# Side-chain changes in a minibinder against a Caulobacter response regulator

The target was a response regulator from Caulobacter.

Target sequence: MARILIVDDDELLRQVYASALDGAGHYTEEAEHGGRAIEKLERVAFDLVLIDLLMPVREGIETIMEVKRRWPSVKVIAVSAGAGRLHPGTLLDLASGLGADETLMKPASRDVLLTSVARQLRE

Starting binder sequence: SDDEDDEEEREELELLVRIITTLLELAKKMDPDDEDDRKMKKKLIKLARKFYKELKKSKDEYARIEAKILIKMFKEVMN

Predicted complex (target, then binder):
Amino acid sequence: MARILIVDDDELLRQVYASALDGAGHYTEEAEHGGRAIEKLERVAFDLVLIDLLMPVREGIETIMEVKRRWPSVKVIAVSAGAGRLHPGTLLDLASGLGADETLMKPASRDVLLTSVARQLRE
Amino acid sequence: SDDEDDEEEREELELLVRIITTLLELAKKMDPDDEDDRKMKKKLIKLARKFYKELKKSKDEYARIEAKILIKMFKEVMN
Repeated sequence: MARILIVDDDELLRQVYASALDGAGHYTEEAEHGGRAIEKLERVAFDLVLIDLLMPVREGIETIMEVKRRWPSVKVIAVSAGAGRLHPGTLLDLASGLGADETLMKPASRDVLLTSVARQLRE
Repeated sequence: SDDEDDEEEREELELLVRIITTLLELAKKMDPDDEDDRKMKKKLIKLARKFYKELKKSKDEYARIEAKILIKMFKEVMN
């Protein structure tokens, strides 16, 4: 069981992810943007951050980099929607280059999300 | 609709430019005296080049104009 922070500006999507993770026995908190996410990380230890890469993209990029810099033991799973003709592998490379421990394409199914979280928390 | 497809393509190009710009601005902020920052700067520039390559695939005039602007930013970041 882990403490997980969900960072995404889409309230309904945050609720979907929180419901799936709560159902798997994790404790979740939410942040609607990177600034709020950093505030929560400063107050409470988290095991994992699930963060939207394109939230807006500048803030997503900055938040991933800051989390890995300030809390290197916190696992980061970056989620990214496809961007039309932009090659999906390029967005995965972006998140990986920023320091994300794993990358998921949005929308992530419940099973994909839970499997990825379990993988990252194993260590 | 062709009009709707053109709008989606422009939005995608705008996102691509924003990604490249953000990566280069962050690379410029990296501390040259910090080894981890130097490694991150190299990664950010490499990522920006990859997205720049994607931008250059477009024949759209917006992409062509922005690609020229981005060349200047690459030069500034790389010194």

All structures and binding outcomes below were computed, and no affinity measurements support them.

## 1. Positions 23 and 47

The first trial changed the binder's leucine 23 to valine and leucine 47 to valine. Both leucines lay against the target's Leu94, and Leu47 also met Asp93 and Gly97. The variant was predicted to be a poorer binder than the starting design. Val23 only grazed the target and Val47 kept just Leu94, suggesting that the shorter side chains lacked reach.

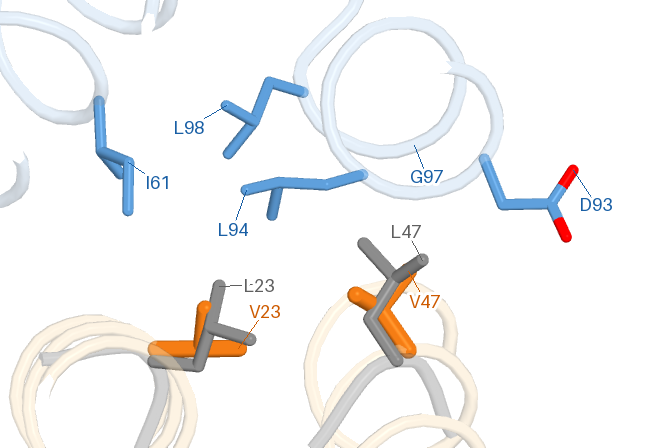
Leucine 23 to valine and leucine 47 to valine near the target's Ile61, Asp93, Leu94 and Gly97, with old side chains gray, new ones orange and target residues blue. These views use one predicted model apiece and draw its polar contacts as dashes; some don't hold up in repeat predictions, and the text doesn't count them.

## 2. Positions 29 and 47

Lysine 29 to tryptophan removed a positive charge near the target's Arg58, while leucine 47 to phenylalanine placed a ring by Asp93, Leu94 and Gly97. The modelled effect on binding was unfavorable. Trp29 hardly reached Arg58, and Phe47 kept the leucine's partners. Contacts shifted along the binder's first helix, so the added bulk may have altered its seating.

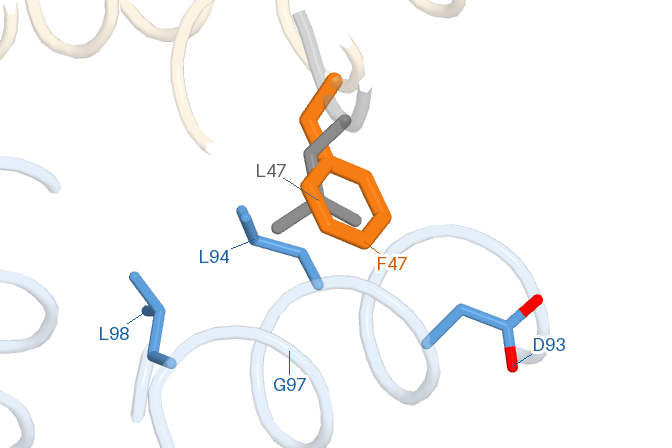
Leucine 47 to phenylalanine beside the target's Asp93, Leu94, Gly97 and Leu98.

## 3. Positions 15 and 54

Leucine 15 to alanine was paired with glutamate 54 to glutamine. The binder's Leu15 had rested on the target's Leu54 and Val57, whereas Glu54 only brushed His87 and Thr90. Predicted binding weakened. Ala15 touched Leu86 but neither former partner, making lost hydrophobic contact a plausible cause.

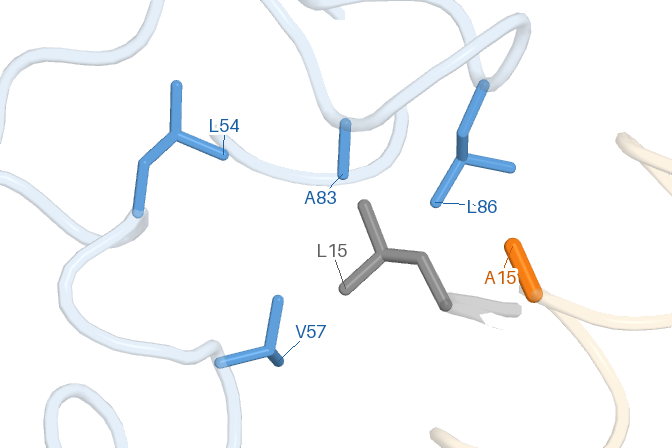
Leucine 15 to alanine near the target's Leu54, Val57 and Leu86.

## 4. Positions 26 and 54

Leucine 26 to histidine altered a residue touching the target's Ile61 and Glu62, and glutamate 54 to aspartate shortened one at the margin. The pair was predicted to enhance affinity, and both changes were carried forward. His26 hydrogen-bonded to Glu62 and met Met65, while Asp54 remained peripheral. A hydrogen-bond donor probably suited the acidic neighbor better than leucine, although neither change was tested alone.

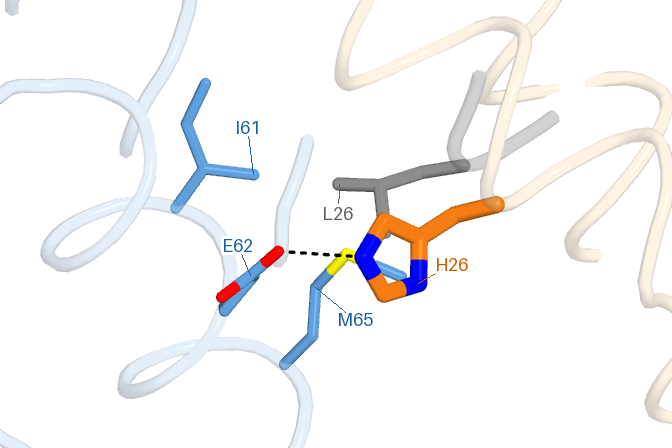
Leucine 26 to histidine beside the target's Ile61, Glu62 and Met65.

## 5. Positions 12 and 18

This trial changed glutamate 12 to alanine and arginine 18 to threonine. Glu12 had lain against the target's Arg85 and Leu86, and Arg18 against Val57. The variant was likely a better binder by prediction and became the best design so far. Ala12 still touched Arg85, and Thr18 still touched Val57. The contacts offered no clear explanation, though smaller, uncharged residues may have cost less to bury.

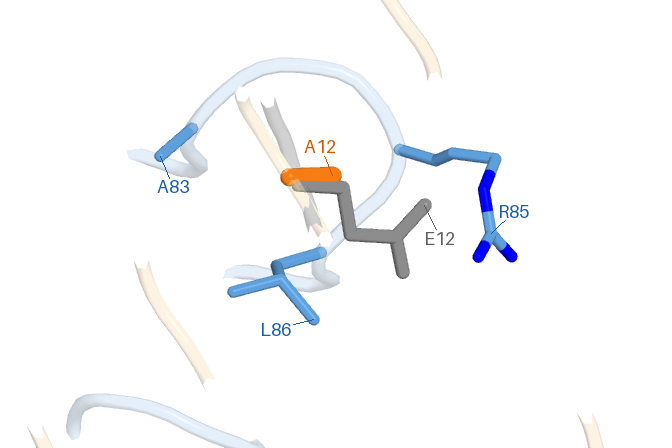
Glutamate 12 to alanine near the target's Ala83, Arg85 and Leu86.

## 6. Positions 23 and 44

Leucine 23 to phenylalanine and leucine 44 to isoleucine altered contacts with the target's Leu94 and Met65, respectively. The computed effect was strongly unfavorable. Phe23 reached Ile61 and Leu98 as well as Leu94, but Ile44 almost lost Met65. The ring may have crowded the interface, or the branched isoleucine may have fitted poorly.

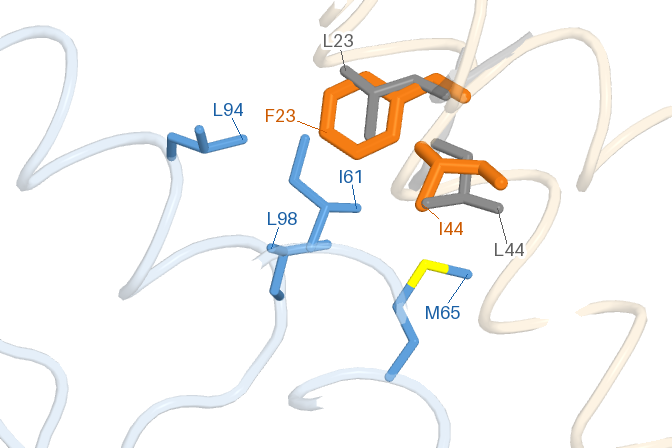
Leucine 23 to phenylalanine and leucine 44 to isoleucine with the target's Ile61, Met65, Leu94 and Leu98.

## 7. Positions 12 and 25

Alanine 12 to glutamate restored the original residue beside the target's Arg85, and glutamate 25 to lysine reversed a charge paired with Arg58. Modelled binding strength fell. Glu12 formed a salt bridge and a backbone hydrogen bond with Arg85, but Lys25 had no lasting contact. Losing the attraction to Arg58 was a likely contributor.

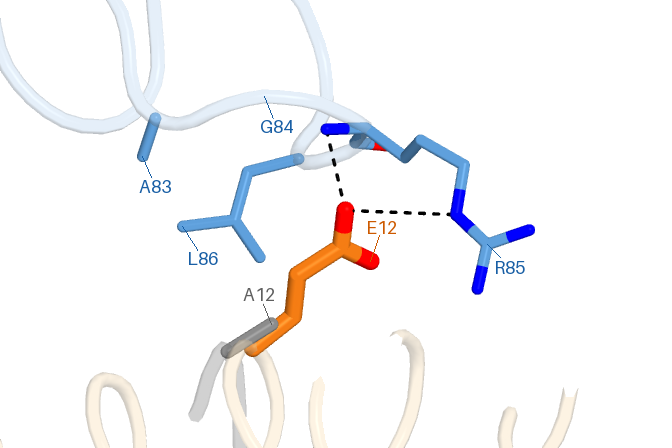
Alanine 12 to glutamate beside the target's Gly84, Arg85 and Leu86.

## 8. Positions 21 and 26

Threonine 21 to valine accompanied histidine 26 to leucine. Thr21 had skimmed the target's Arg58, and His26 had hydrogen-bonded to Glu62 and touched Met65. The pair was predicted to reduce affinity greatly. Val21 stayed marginal, while Leu26 retained only packing against Glu62. Together with trial 4, this pointed to the value of the histidine's hydrogen bond.

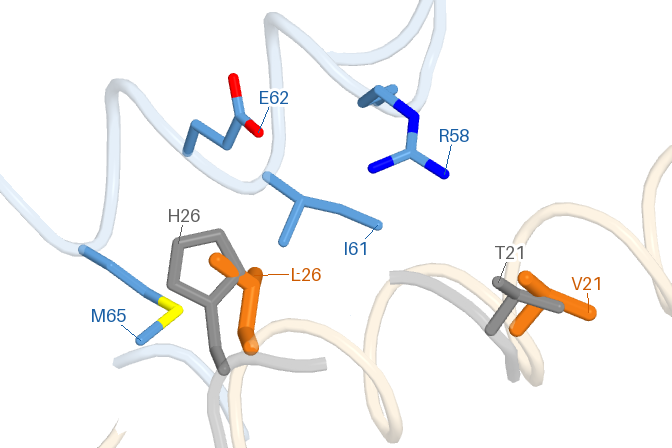
Threonine 21 to valine and histidine 26 to leucine near the target's Arg58, Glu62 and Met65.

## 9. Positions 44 and 47

Leucine 44 to valine and leucine 47 to serine shortened second-helix residues that covered the target's Met65, Leu94 and Gly97. The model suggested a poorer binder than the best design so far. Both replacements made only glancing contact, and the binder's Lys50 lost its salt bridge to the target's Asp93. The helix had probably lost hydrophobic support.

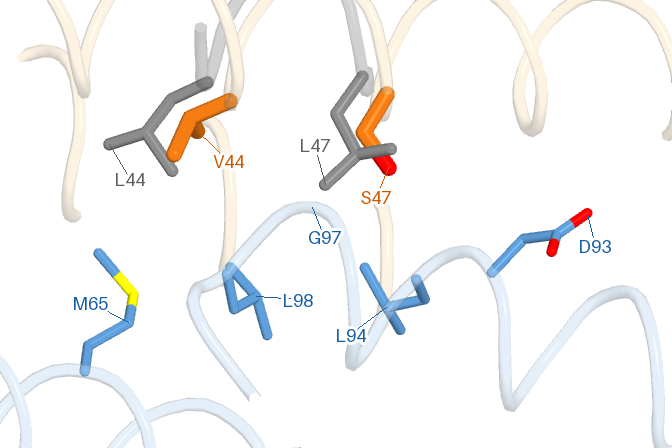
Leucine 44 to valine and leucine 47 to serine near the target's Met65, Leu94 and Gly97.

## 10. Positions 26 and 47

Histidine 26 to phenylalanine replaced the hydrogen-bond partner of the target's Glu62, and leucine 47 to arginine introduced charge beside Leu94 and Gly97. The prediction for binding was very unfavorable. Phe26 touched Glu62 and Met65 without a hydrogen bond. Arg47 left Leu94 and formed no salt bridge with nearby Asp93. Either loss could have contributed.

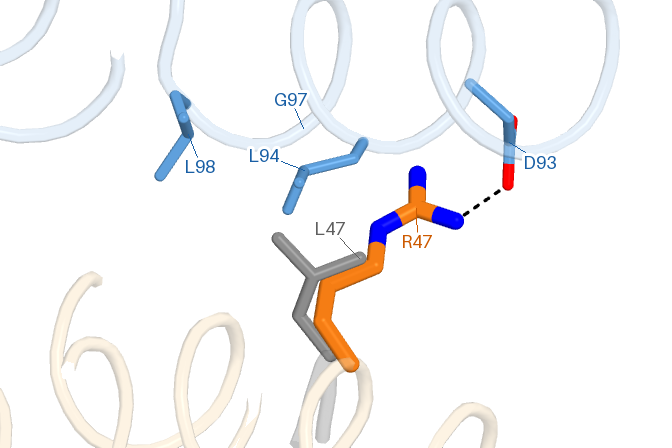
Leucine 47 to arginine near the target's Asp93, Leu94 and Gly97.

## 11. Positions 15 and 51

The changes were leucine 15 to isoleucine and phenylalanine 51 to histidine. Leu15 had contacted the target's Leu54, Val57 and Leu86, and Phe51 its Thr90 and Leu94. Predicted binding held steady, and the changes were not retained. Ile15 kept Val57 and Leu86, and His51 kept both partners, so similar shapes apparently sufficed.

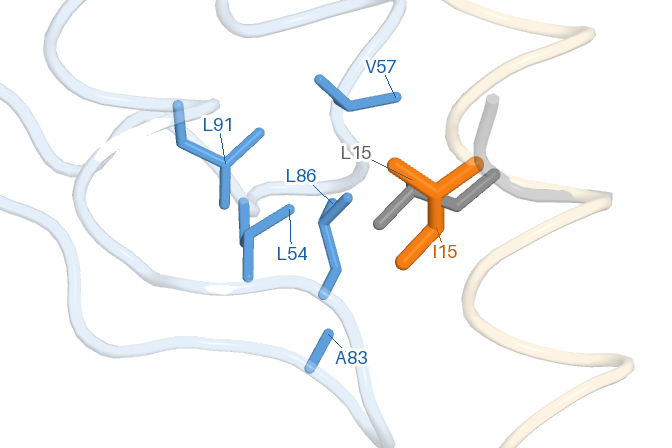
Leucine 15 to isoleucine among the target's Leu54, Val57 and Leu86.

## 12. Positions 46 and 51

Lysine 46 to serine affected a residue with no stable target contact, while phenylalanine 51 to serine removed the ring from the target's Thr90 and Leu94. The pair was computed to be affinity-neutral and was not kept. Neither serine engaged the target. The ring seemed dispensable, although new first-helix contacts with the target's Gly84 to Leu86 loop may have compensated.

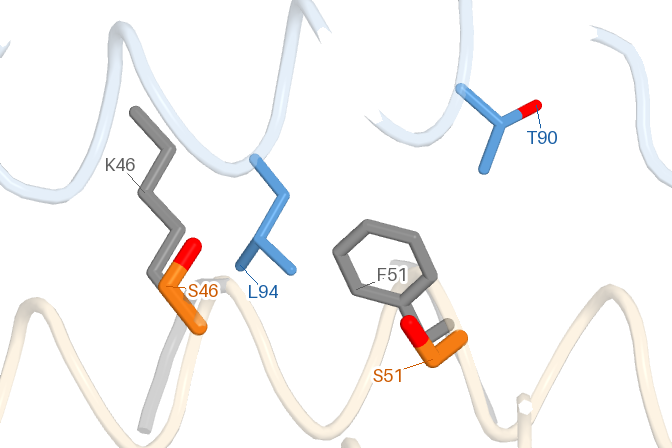
Lysine 46 to serine and phenylalanine 51 to serine, with the target's Thr90 and Leu94.

## 13. Positions 16 and 30

Leucine 16 to phenylalanine enlarged a residue on the target's Leu86, and methionine 30 to phenylalanine altered a loop residue just reaching Met65. The variant was expected to bind less well than the best design so far. Each ring kept its predecessor's contact, leaving the decline unexplained.

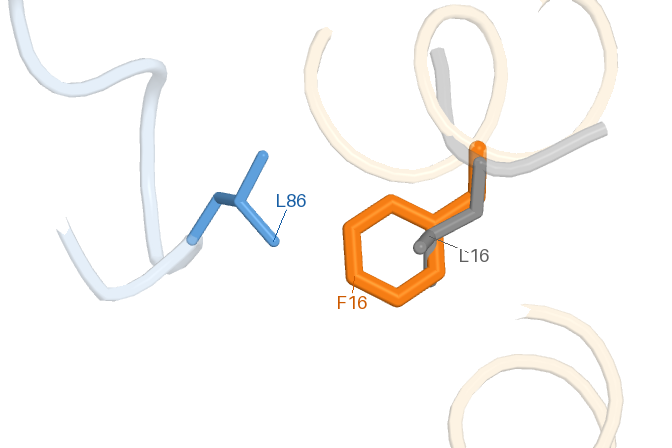
Leucine 16 to phenylalanine beside the target's Leu86.

## 14. Positions 19 and 54

Isoleucine 19 to phenylalanine was combined with aspartate 54 to glutamine. Ile19 had sat among the target's Val57, Ile61 and Leu94, and Asp54 at the edge of Thr90. The modelled effect was highly unfavorable. Gln54 hydrogen-bonded to Thr90, while Phe19 left Ile61 and extended to the target's Leu54, Leu86, Thr90 and Leu91. The binder's Leu16 lost its contact, suggesting that an oversized ring had disturbed the fit.

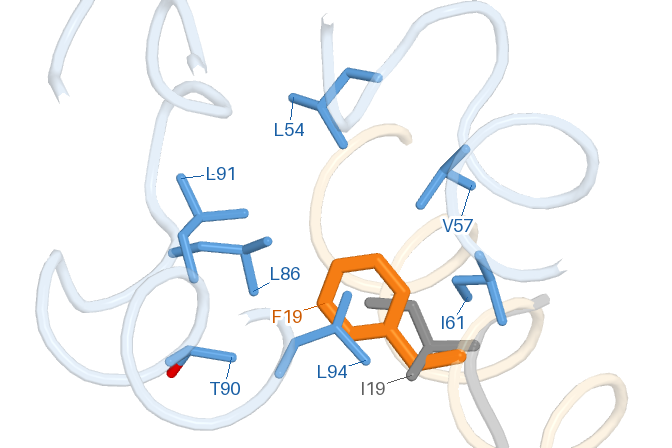
Isoleucine 19 to phenylalanine among the target's Val57, Ile61, Leu86, Leu91 and Leu94.

## 15. Positions 26 and 51

Histidine 26 to phenylalanine, beside the target's Glu62 and Met65, was now paired with phenylalanine 51 to tyrosine, over Thr90 and Leu94. Predicted binding strength dropped sharply. Tyr51 hydrogen-bonded to the target's backbone and Phe26 added Ile61, but the hydrogen bond to Glu62 disappeared. That loss, shared with trials 8 and 10, was the likeliest cause.

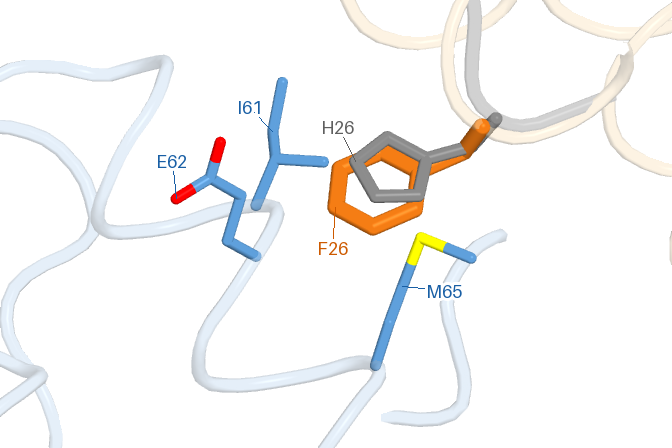
Histidine 26 to phenylalanine beside the target's Ile61, Glu62 and Met65.

## 16. Positions 22 and 54

This trial changed threonine 22 to proline and aspartate 54 to serine. Thr22 had rested on the target's Arg58 and Ile61, while Asp54 scarcely met Thr90. The pair was predicted to be severely affinity-reducing, and the complex could not be modelled reliably. Proline lacks a backbone amide hydrogen and probably disrupted the first helix.

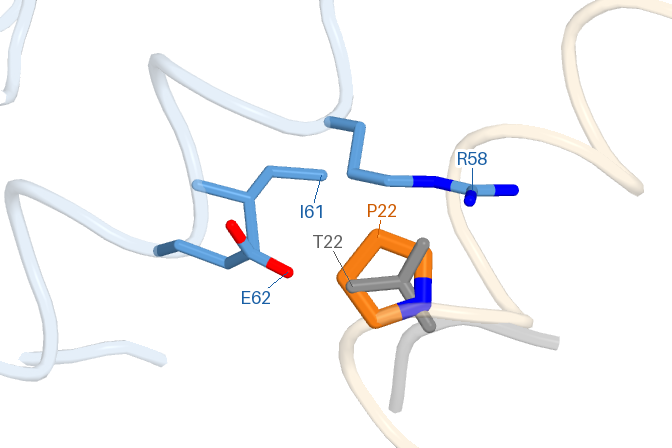
Threonine 22 to proline, with the target's Arg58, Ile61 and Glu62.

## 17. Positions 13 and 22

Leucine 13 to valine trimmed a residue grazing the target's Arg85, and threonine 22 to aspartate placed an acid by Arg58 and Ile61. The variant was predicted to be on par with the best design so far, which stood. Val13 lost contact, and Asp22 formed a salt bridge with Arg58. The binder's His26 no longer packed against the target's Glu62, perhaps offsetting that gain.

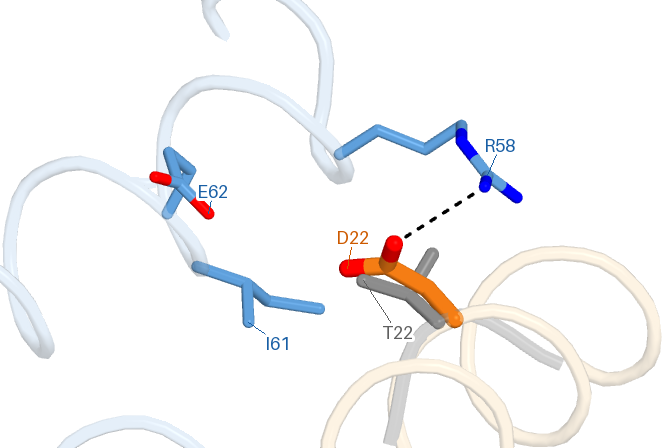
Threonine 22 to aspartate beside the target's Arg58, Ile61 and Glu62.

## 18. Positions 51 and 54

Phenylalanine 51 to asparagine replaced the ring on the target's Thr90 and Leu94, and aspartate 54 to isoleucine removed a peripheral charge near Thr90. No appreciable effect on binding was computed, and neither change was adopted. Both residues only brushed Thr90, again suggesting that this end of the second helix contributed little.

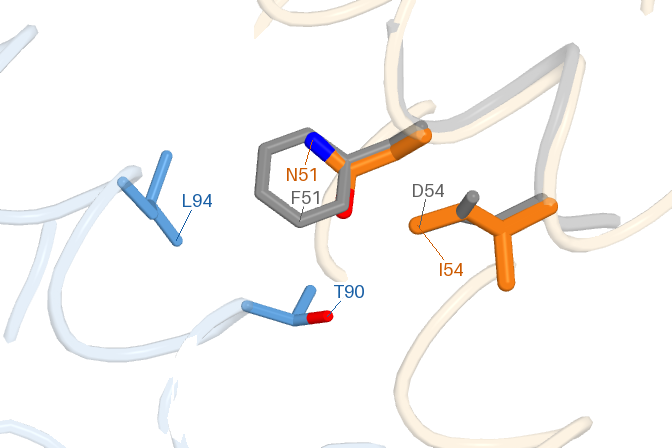
Phenylalanine 51 to asparagine and aspartate 54 to isoleucine near the target's Thr90 and Leu94.

## 19. Positions 20 and 50

Isoleucine 20 to valine altered a residue without persistent target contact, and lysine 50 to alanine removed a salt bridge to the target's Asp93. Predicted binding grew stronger, and both changes were kept. Neither new residue engaged the target, but the binder's Ala12 gained the target's Leu86 and its Leu15 gained Leu91. Those contacts had also appeared in neutral trials, so the cause remained uncertain.

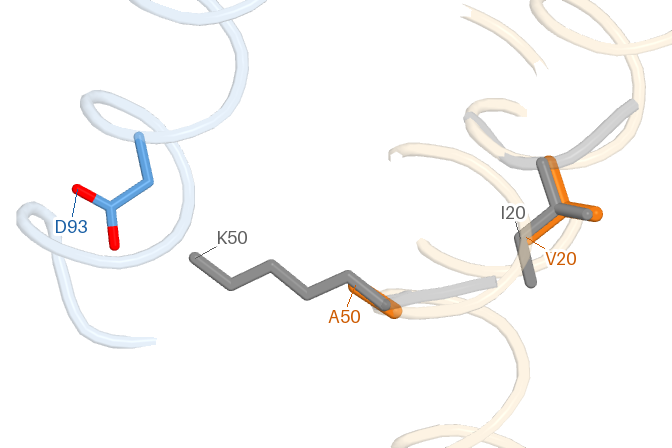
Isoleucine 20 to valine and lysine 50 to alanine, with the target's Asp93.

## The resulting design and the target's preferences

The best design overall came from trial 19 and was predicted to bind far better than the starting design, with a confidently modelled interface. It carried Ala12, Thr18, Val20, His26, Ala50 and Asp54.

Final binder sequence: SDDEDDEEEREALELLVTIVTTLLEHAKKMDPDDEDDRKMKKKLIKLARAFYKDLKKSKDEYARIEAKILIKMFKEVMN

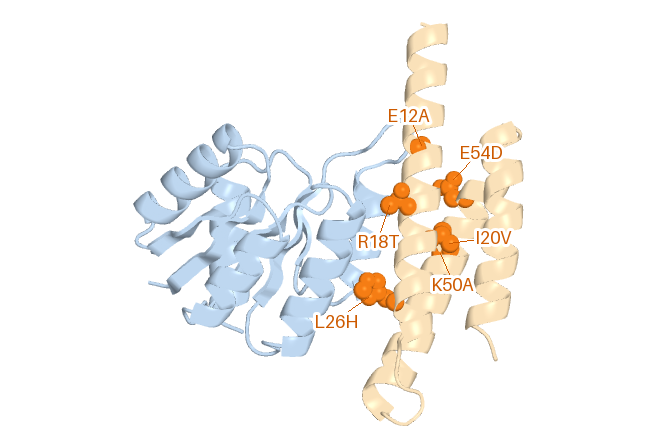
The whole final complex, with the target pale blue, the binder pale orange and side chains differing from the start as orange spheres.

Because changes came in pairs, preferences at single positions remained inferences. The predictions favored medium-sized aliphatic residues on the target's hydrophobic surface, which included Val57, Ile61, Met65, Leu86 and Leu94. In the binder, this meant leucine or isoleucine at 15, isoleucine at 19, and leucine at 16, 23, 44 and 47.

Around that core, the predictions favored the binder's His26 as a hydrogen-bond donor to the target's Glu62, an acid at binder position 25 opposite the target's Arg58, and small residues at binder positions 12 and 18. Position 22 accepted threonine or aspartate, position 51 tolerated smaller polar residues, and the salt bridge from position 50 appeared unnecessary.

The predictions argued against shortening the core leucines, placing phenylalanine in the core, putting a positive charge at 25 or 47, making position 26 nonpolar, or introducing proline into the first helix. A close fit appeared to matter more than additional contacts.